User: The target is a thermonuclease from Burkholderiales: MRLLIAWLVAWVGATGGAVAEEVRFEGVVTRITDGDTVWVRPDASNGQQARRKPVKLRLVGLDAPERCQPHGSEAGAALAARVQDRHVTVRRRATDMHGRALGTLWLGDQDVGAWLVAEGHAWSARYGRDPGPYAGQEQRARAAGRGLFAAPNPELPRDFRRRHGPCD

The starting design is a 66-residue minibinder: QEFDEDLDAEDATVYIFLQERLSGVRNPADLSAEEFAALARRRFGDGAVVSPKVIAYLREYFRQQQ

A model of the two together, with the target as the first chain:
């Protein structure tokens, strides 16, 4: 980091050196795997080949019903209707060892994960005492009886996975 | 190769938290399983666990950063 830039950042952002970086790229959604997994072809760079290899993206902060769970196919269909073939921004928080991105998906300034939960297509990803990033959207979807929340006690995907195992 | 290709929602939540929390820490791949678990419990409560898959993903990520 250049000395002048480092000085200014160090003075203003005293804790900036420890923050993990979010990577952003734009692209087109080419495929929906299920209610929380999509494929995005990144935009070509200036001077690049016209087509890039699609990146698999797992939407974080939410838990969609499994494909064979009640509302699972509806969640996948809703995500497809929202984003299939659309130009999007990926905000990558992490990458797994196989190159799958873990992050959020955006249509302009609209968080697609927030929309999924608000429409009753997924839960906020609660864990322990953390209600997850979409707890407010989930509360509103439950109150309105939207999507999967039209049922009185919809089974959480974790409980479904433990009881049922994989969808195959 | 013993790694599962997918993280479920809980594993992804813990993985991202620990990756972000340990960014800039010296030698984060060398933390023990119990040290990872202690961090998770502070964030998520005493019942939190860090699965072996998440630990493996974290260690591989941080080794690649070196």
């Amino acid at each position: 980091m250049r000395l002048l830039i480092a000085w200014l950042v160090a003075w203003v952002g005293a804790t900036g050196g420890a923050v993990a970086e979010e990577v952003r790229f734009e692209g087109v959604v080419t495929r929906i795997t299920d209610g929380d997994t999509v494929w995005v072809r990144p935009d070509a760079s200036n001077g690049q080949q016209a087509r890039r290899k699609p990146v698999k993206l797992r939407l974080v902060g939410l838990d969609a019903p499994e494909r064979c769970q009640p509302h699972g196919s509806e969640a996948g269909a809703a995500l497809a209707a929202r984003v299939q073939d659309r130009h999007v921004t990926v905000r990558r928080r992490a990458t797994d060892m196989h190159g799958r991105a873990l992050g959020t998906l955006w249509l302009g300034d609209q968080d697609v994960g927030a929309w999924l939960v608000a429409e009753g297509h997924a839960w906020s990803a609660r864990y322990g005492r953390d209600p997850g990033p979409y707890a407010g959207q989930e509360q509103r979807a439950r109150a309105a009886g939207r999507g999967l929340f039209a049922a009185p006690n919809p089974e959480l995907p974790r409980d479904f996975r433990r009881r049922h195992g994989p969808c195959d | 190769q013993e790694f599962d290709e997918d993280l479920d929602a809980e594993d992804a939540t813990v993985y991202i938290f620990l990756q972000e929390r340990l960014s800039g820490v010296r030698n984060p791949a060398d933390l023990s399983a119990e040290e990872f678990a202690a961090l998770a419990r502070r964030r998520f409560g005493d019942g939190a666990v860090v699965s072996p898959k998440v630990i493996a993903y974290l260690r591989e990520y941080f080794r690649q950063q070196q």

How does it sit on the target?

Model: Every structure and binding effect here is computed, not measured. In the binder's first helix, Glu10 forms salt bridges with target Arg158 and Arg161, Glu20 pairs with target Arg93, and Tyr15 and Ile16 rest on target Leu102. Binder Val14, Phe44, Ala48 and Val49 gather around target Tyr127, while the third helix meets target Met97.

User: Do Phe3Thr and Val49Glu improve recognition of the target?

Model: Yes, predicted recognition improves, and this candidate becomes the current lead. Both replacements lie in loops. Position 3 has no lasting contact either way, and Glu49 keeps valine's backbone hydrogen bond to target Tyr127. The pose shifts, but these contacts don't explain the gain.

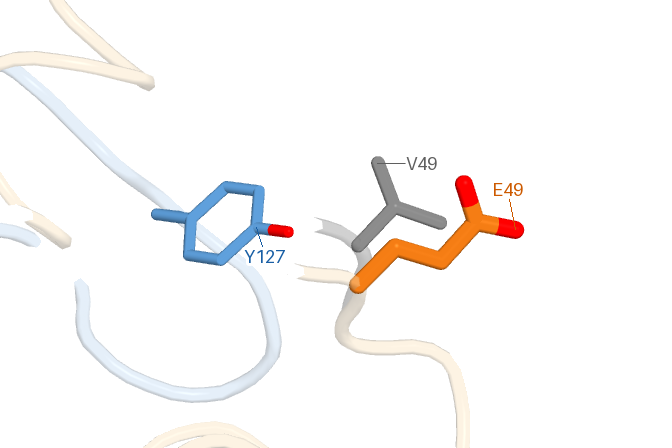
Val49Glu beside target Tyr127, with the old side chain gray, the new one orange and target residues blue. These views use one predicted model apiece and draw its polar contacts as dashes; only those that persist from model to model count as bonds in the text.

User: Give a verdict on Ala9Asp with Ser23Ala: tighter, looser or the same?

Model: Looser, by prediction, so neither is kept. In the first helix, Ala9 rests against target Asp63. Aspartate adds a salt bridge to target Arg58 but brings negative charge near target Asp36 and Asp63, and that repulsion may outweigh the bridge. Loop residue Ala23 only grazes the target.

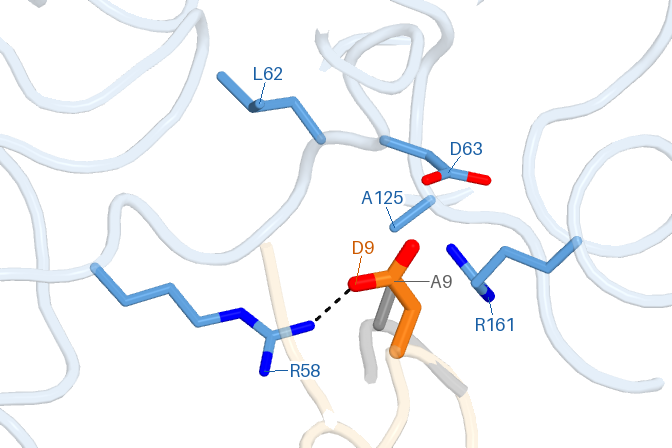
Ala9Asp among target Arg58, Leu62, Asp63, Ala125 and Arg161.

User: Which way does affinity move with Arg43Ala and Gly45Arg?

Model: Downward in the prediction, so the current lead stays. Alanine removes the salt bridge from Arg43, in the second helix, to target Asp130. In the following loop, Arg45 finds no stable partner. The binder also shifts and loses backbone hydrogen bonds to target Arg129, which may add to the cost.

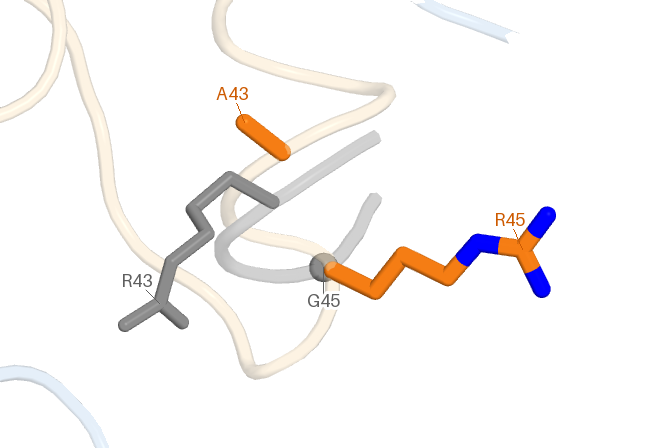
Arg43Ala and Gly45Arg, with the old binder overlaid on the new pose.

User: Do Ile16Val and Arg41His make it bind better?

Model: Yes, predicted binding goes up, and both carry forward. The smaller valine keeps target Leu102 and trades target Val60 for Arg93 and Ala94. The first helix may settle more snugly, since binder Thr13 now meets target Tyr127 and Gln19 hydrogen-bonds to the backbone of target Thr95. His41, in the second helix, gives up arginine's faint contact with target Arg129. Neither replacement can be credited alone.

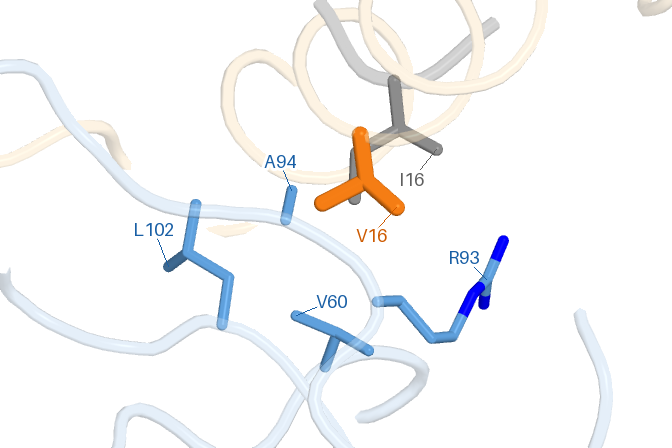
Ile16Val with target Val60, Arg93, Ala94 and Leu102.

User: How does Thr3Phe with Val14Ala compare with the current lead?

Model: It outperforms the lead in predicted affinity and takes its place. Position 3 returns to phenylalanine, still without a lasting contact. Ala14 touches target Tyr127 as valine does, and in the shifted pose binder Ala40 reaches that ring too. Less bulk may let the tyrosine nestle between the helices, though the two replacements aren't separated.

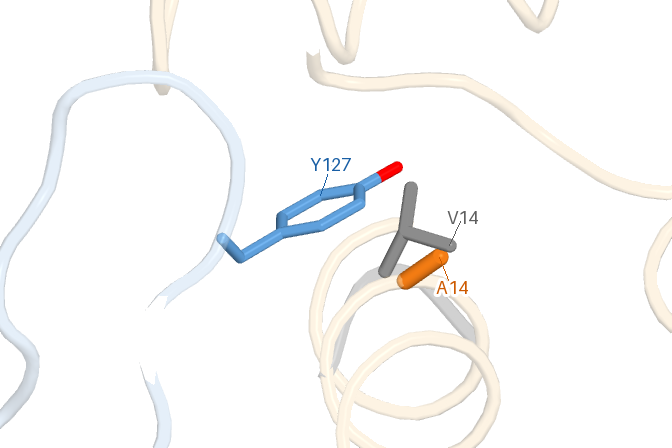
Val14Ala next to target Tyr127.

User: Do Ala48Ser and Glu49Asp improve recognition?

Model: No, predicted recognition worsens greatly, and both are dropped. Ala48 lies against target Tyr127, whereas the more polar serine only skims target Gly128 and Arg129. Asp49 loses the backbone hydrogen bond to Tyr127, and binder Glu10 and Ala14 leave that ring too. This loop appears to help seat the tyrosine.

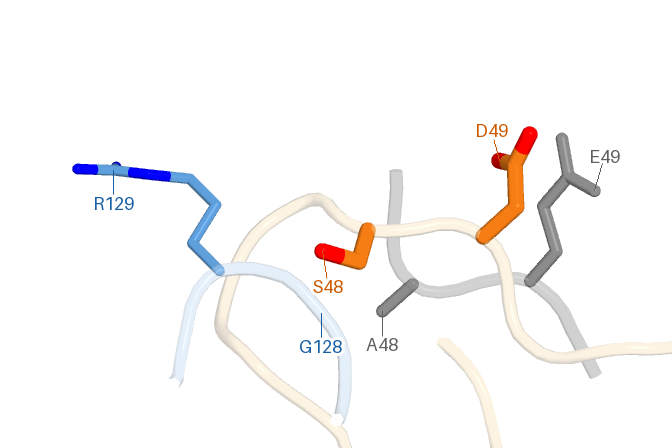
Ala48Ser and Glu49Asp near target Gly128 and Arg129, with the old binder overlaid on the new pose.

User: Tighter, looser or the same with Ala14Ile and Phe44Ile?

Model: Much looser, as modelled, so the lead stands. Both isoleucines still touch target Tyr127, but position 44, in the second helix, loses its contact with target Asp130 and its backbone hydrogen bond with target Arg129. Binder Arg43's salt bridge goes too. Branched side chains may fit poorly around the tyrosine.

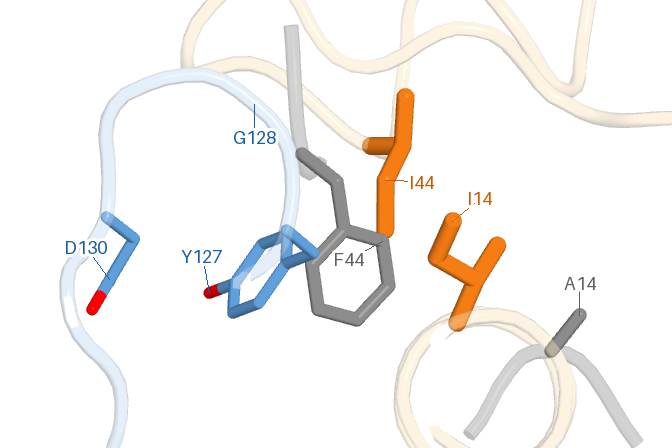
Phe44Ile and Ala14Ile with target Tyr127, Gly128 and Asp130.

User: Where does affinity go with Asp6Glu and Ala40Pro?

Model: Sharply downward in the prediction, so neither stays. In the opening loop, Glu6 keeps the salt bridge to target Arg100 and adds one to Lys56. Pro40, however, loses alanine's contact with target Tyr127, and binder Phe44 loses its bond to target Arg129. Proline lacks a backbone amide hydrogen and plausibly distorts the second helix.

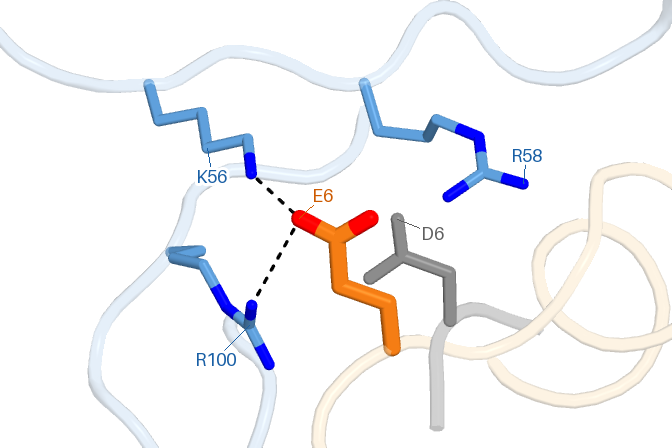
Asp6Glu with target Lys56, Arg58 and Arg100.

User: Is binding better with Glu10Tyr and Ala48Ile?

Model: No, it is predicted to be worse, and the lead holds. Tyr10 still lies against target Tyr127 and Arg158 but, being neutral, cannot form the salt bridge. Ile48 stays on Tyr127, while binder Ala40 and Glu49 lose their contacts with it. Lost charge or crowding could be responsible.

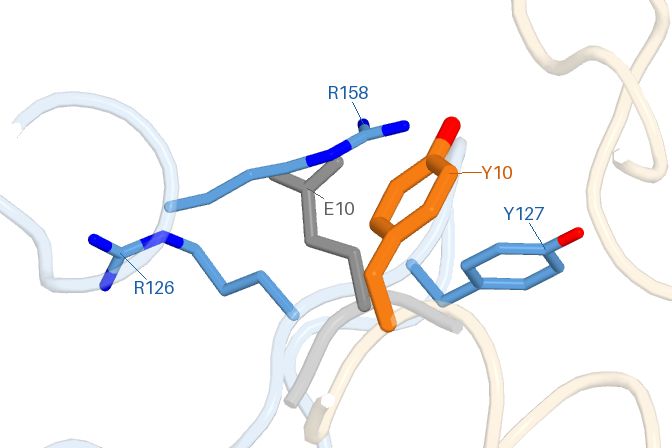
Glu10Tyr with target Arg126, Tyr127 and Arg158.

User: How does Glu10Asp with Asp30Ala measure up to the current lead?

Model: Its computed affinity falls short, so it is set aside. The shorter Asp10 pairs with target Arg161 instead of Arg158, leaves target Tyr127 and sits near the like charge of target Asp63. Reach therefore seems to matter alongside charge. Loop position 30 has no lasting contact in either form.

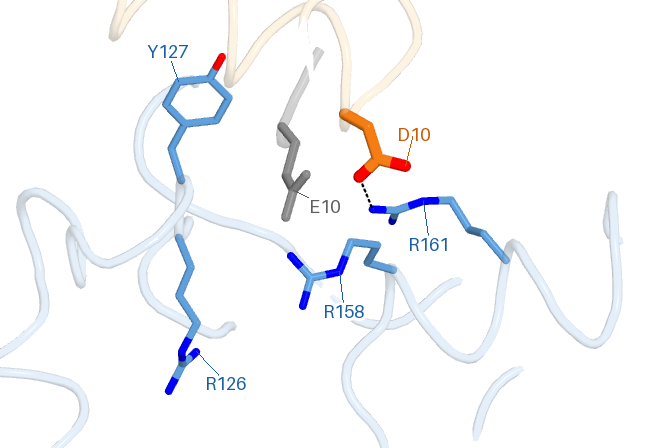
Glu10Asp with target Arg126, Tyr127, Arg158 and Arg161.

User: Do Arg26Glu and Gly47Glu confer better recognition?

Model: No, modelled recognition is far worse, and both loop replacements are discarded. Position 26 stays free of the target, and position 47 only brushes target Gly128 before and after. Binder Glu20 loses packing against target Arg93, and Ala40 against target Tyr127. The contacts hardly explain so large a drop, though the loop may need glycine's flexibility.

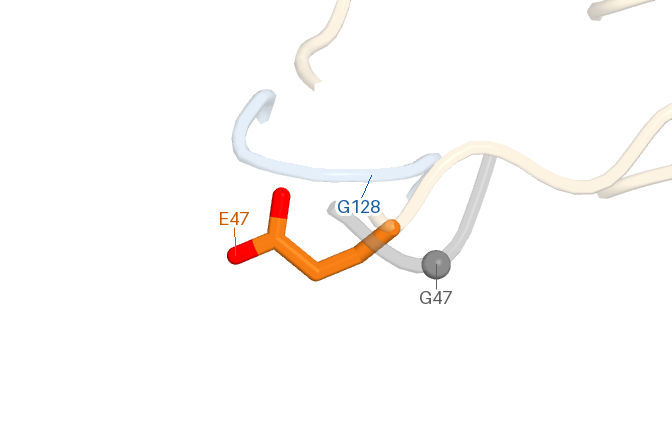
Gly47Glu beside target Gly128.

User: What is the verdict on Glu20Lys with Glu49Asp?

Model: About the same predicted binding, so the lead is unchanged. Lys20 gives up the salt bridge to target Arg93 and only grazes target Ala20. Asp49 keeps the backbone bond to target Tyr127, and binder Ala48 adds another, so the bridge is either dispensable or compensated. Since Asp49 is tolerated here, the earlier loss probably reflects Ala48Ser or that particular pairing.

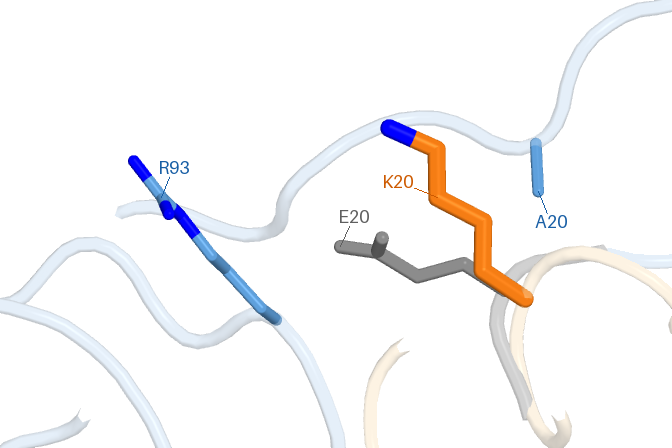
Glu20Lys with target Ala20 and Arg93.

User: Which direction does affinity take with Thr13Trp and Phe44Thr?

Model: Steeply downward, as computed, so neither is kept. In the first helix, the bulky Trp13 leaves target Tyr127 for Val60, Gly61, Arg93 and Pro133. Thr44 scarcely reaches Tyr127 and loses phenylalanine's contacts with target Arg129 and Asp130. The new contacts apparently cannot make up for the old arrangement around the tyrosine.

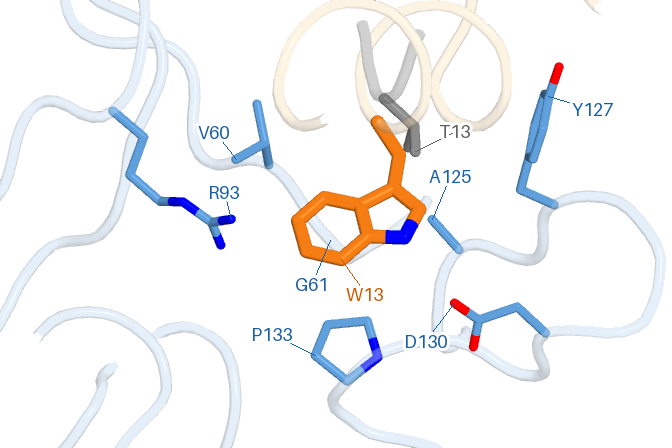
Thr13Trp amid target residues including Val60, Gly61, Arg93, Tyr127 and Pro133.

User: Do Ser23Asn and Arg26Ile help it bind?

Model: No, it is expected to bind far worse, and the lead remains. Neither loop position holds the target beforehand, and afterwards Asn23 merely brushes target Ala20. The binder shifts, with Glu10 leaving target Tyr127 and Tyr15 losing packing against target Thr95 and Asp96. Both candidates that replace Arg26 fare badly, hinting at a structural role, but neither isolates it.

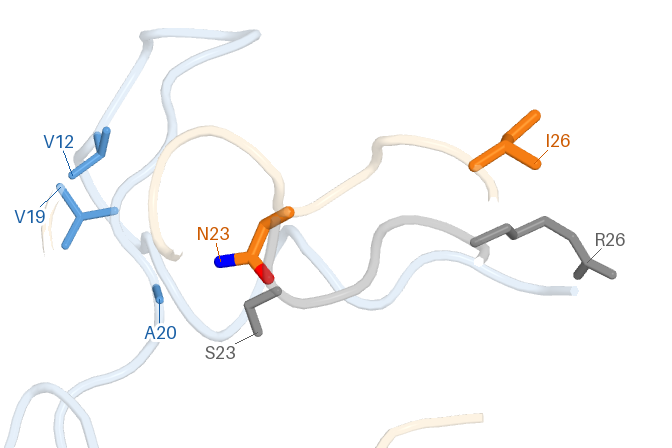
Ser23Asn and Arg26Ile with target Val12, Val19 and Ala20.

User: How does Gln19Met with Glu60Asp compare with the current lead?

Model: It matches the lead closely in predicted affinity and isn't adopted. Met19 stays against target Ala94 but loses glutamine's hydrogen bond to target Thr95. In the third helix, Asp60 keeps the contact with target Met97. New contacts in the shifted pose, including binder Phe3 on target Arg161 and Pro166, may offset the lost bond.

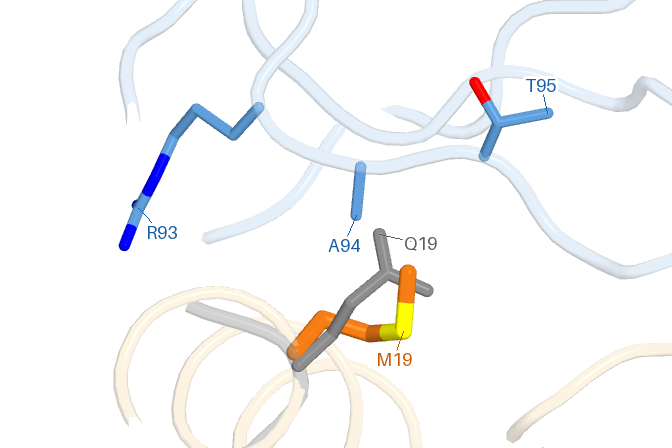
Gln19Met with target Arg93, Ala94 and Thr95.

User: Does recognition improve with Asp6Tyr and Gly24Thr?

Model: No, it worsens greatly in the prediction, so both are dropped. Tyr6 leans on target His98 and Arg100 but forfeits the salt bridge, while loop residue Thr24 just skims target Trp11. Binder Tyr15 also loses its hold on target Thr95 and Asp96. The missing charge or a stiffer loop could be the cause.

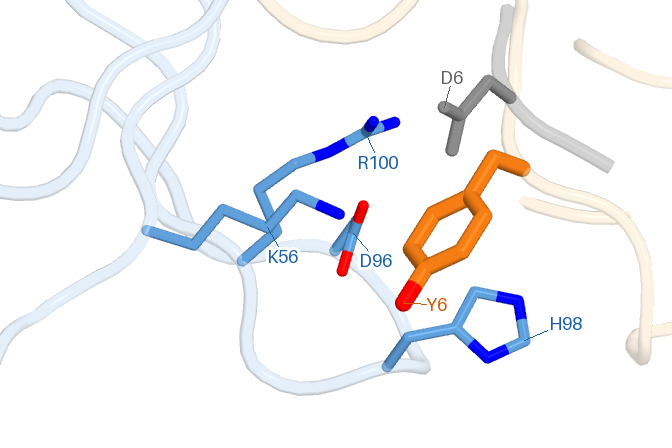
Asp6Tyr with target Lys56, Asp96, His98 and Arg100.

User: Tighter, looser or the same with Glu5Val and Phe44Tyr?

Model: Far looser, by prediction, and neither is kept. Val5 loses only a faint loop contact with target Arg100. Tyr44 stays on target Tyr127 but loses target Arg129 and Asp130, while binder Ala40 and Ala48 come away from Tyr127. The added hydroxyl may not fit this closely packed site.

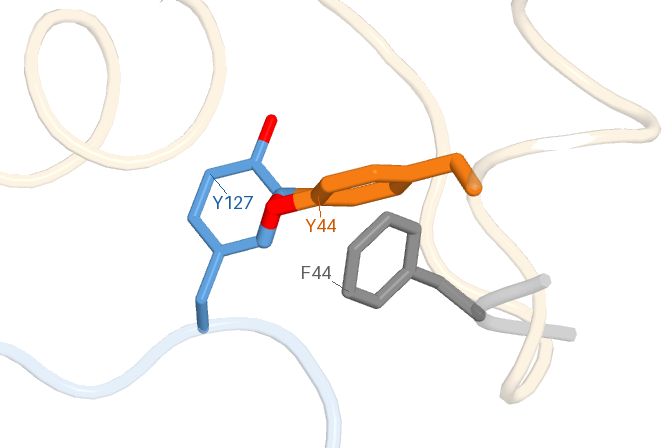
Phe44Tyr beside target Tyr127, with the old binder overlaid on the new pose.

User: Which design comes out best, and what does this target want?

Model: The best carries Val14Ala, Ile16Val, Arg41His and Val49Glu. It is predicted to bind far better than the start, with a confidently modelled interface. Its sequence is: QEFDEDLDAEDATAYVFLQERLSGVRNPADLSAEEFAALAHRRFGDGAEVSPKVIAYLREYFRQQQ

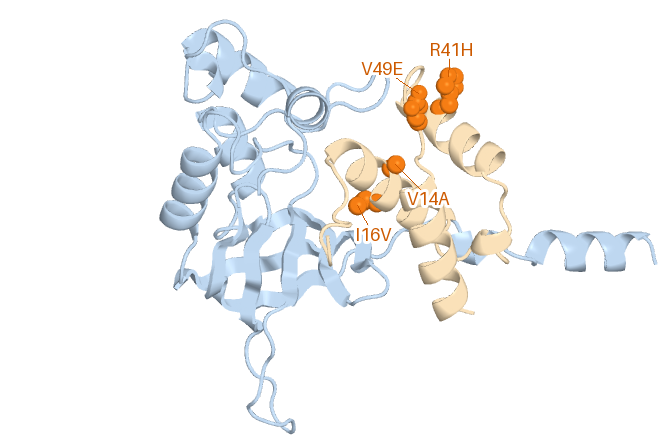
The final complex, with the target pale blue, the binder pale orange and side chains that differ from the start as orange spheres.

The predictions favor a close fit around target Tyr127: small side chains at binder positions 13, 14, 40 and 48, phenylalanine at 44, and a backbone hydrogen bond from 49. Along the target strand from Arg93 to Asp96, they favor binder Tyr15 and a compact hydrophobic residue at 16, while 19 and 20 look more forgiving. They also favor matched charges, with binder Asp6, Glu10 and Arg43 facing target Arg100, Arg158 and Asp130, respectively.

Because the replacements come in pairs, individual preferences are inferences. On that basis, the predictions favor keeping binder Arg26 and the loop glycines, and avoiding extra negative charge near target Asp63, proline in the second helix, and added bulk or hydroxyl groups around target Tyr127.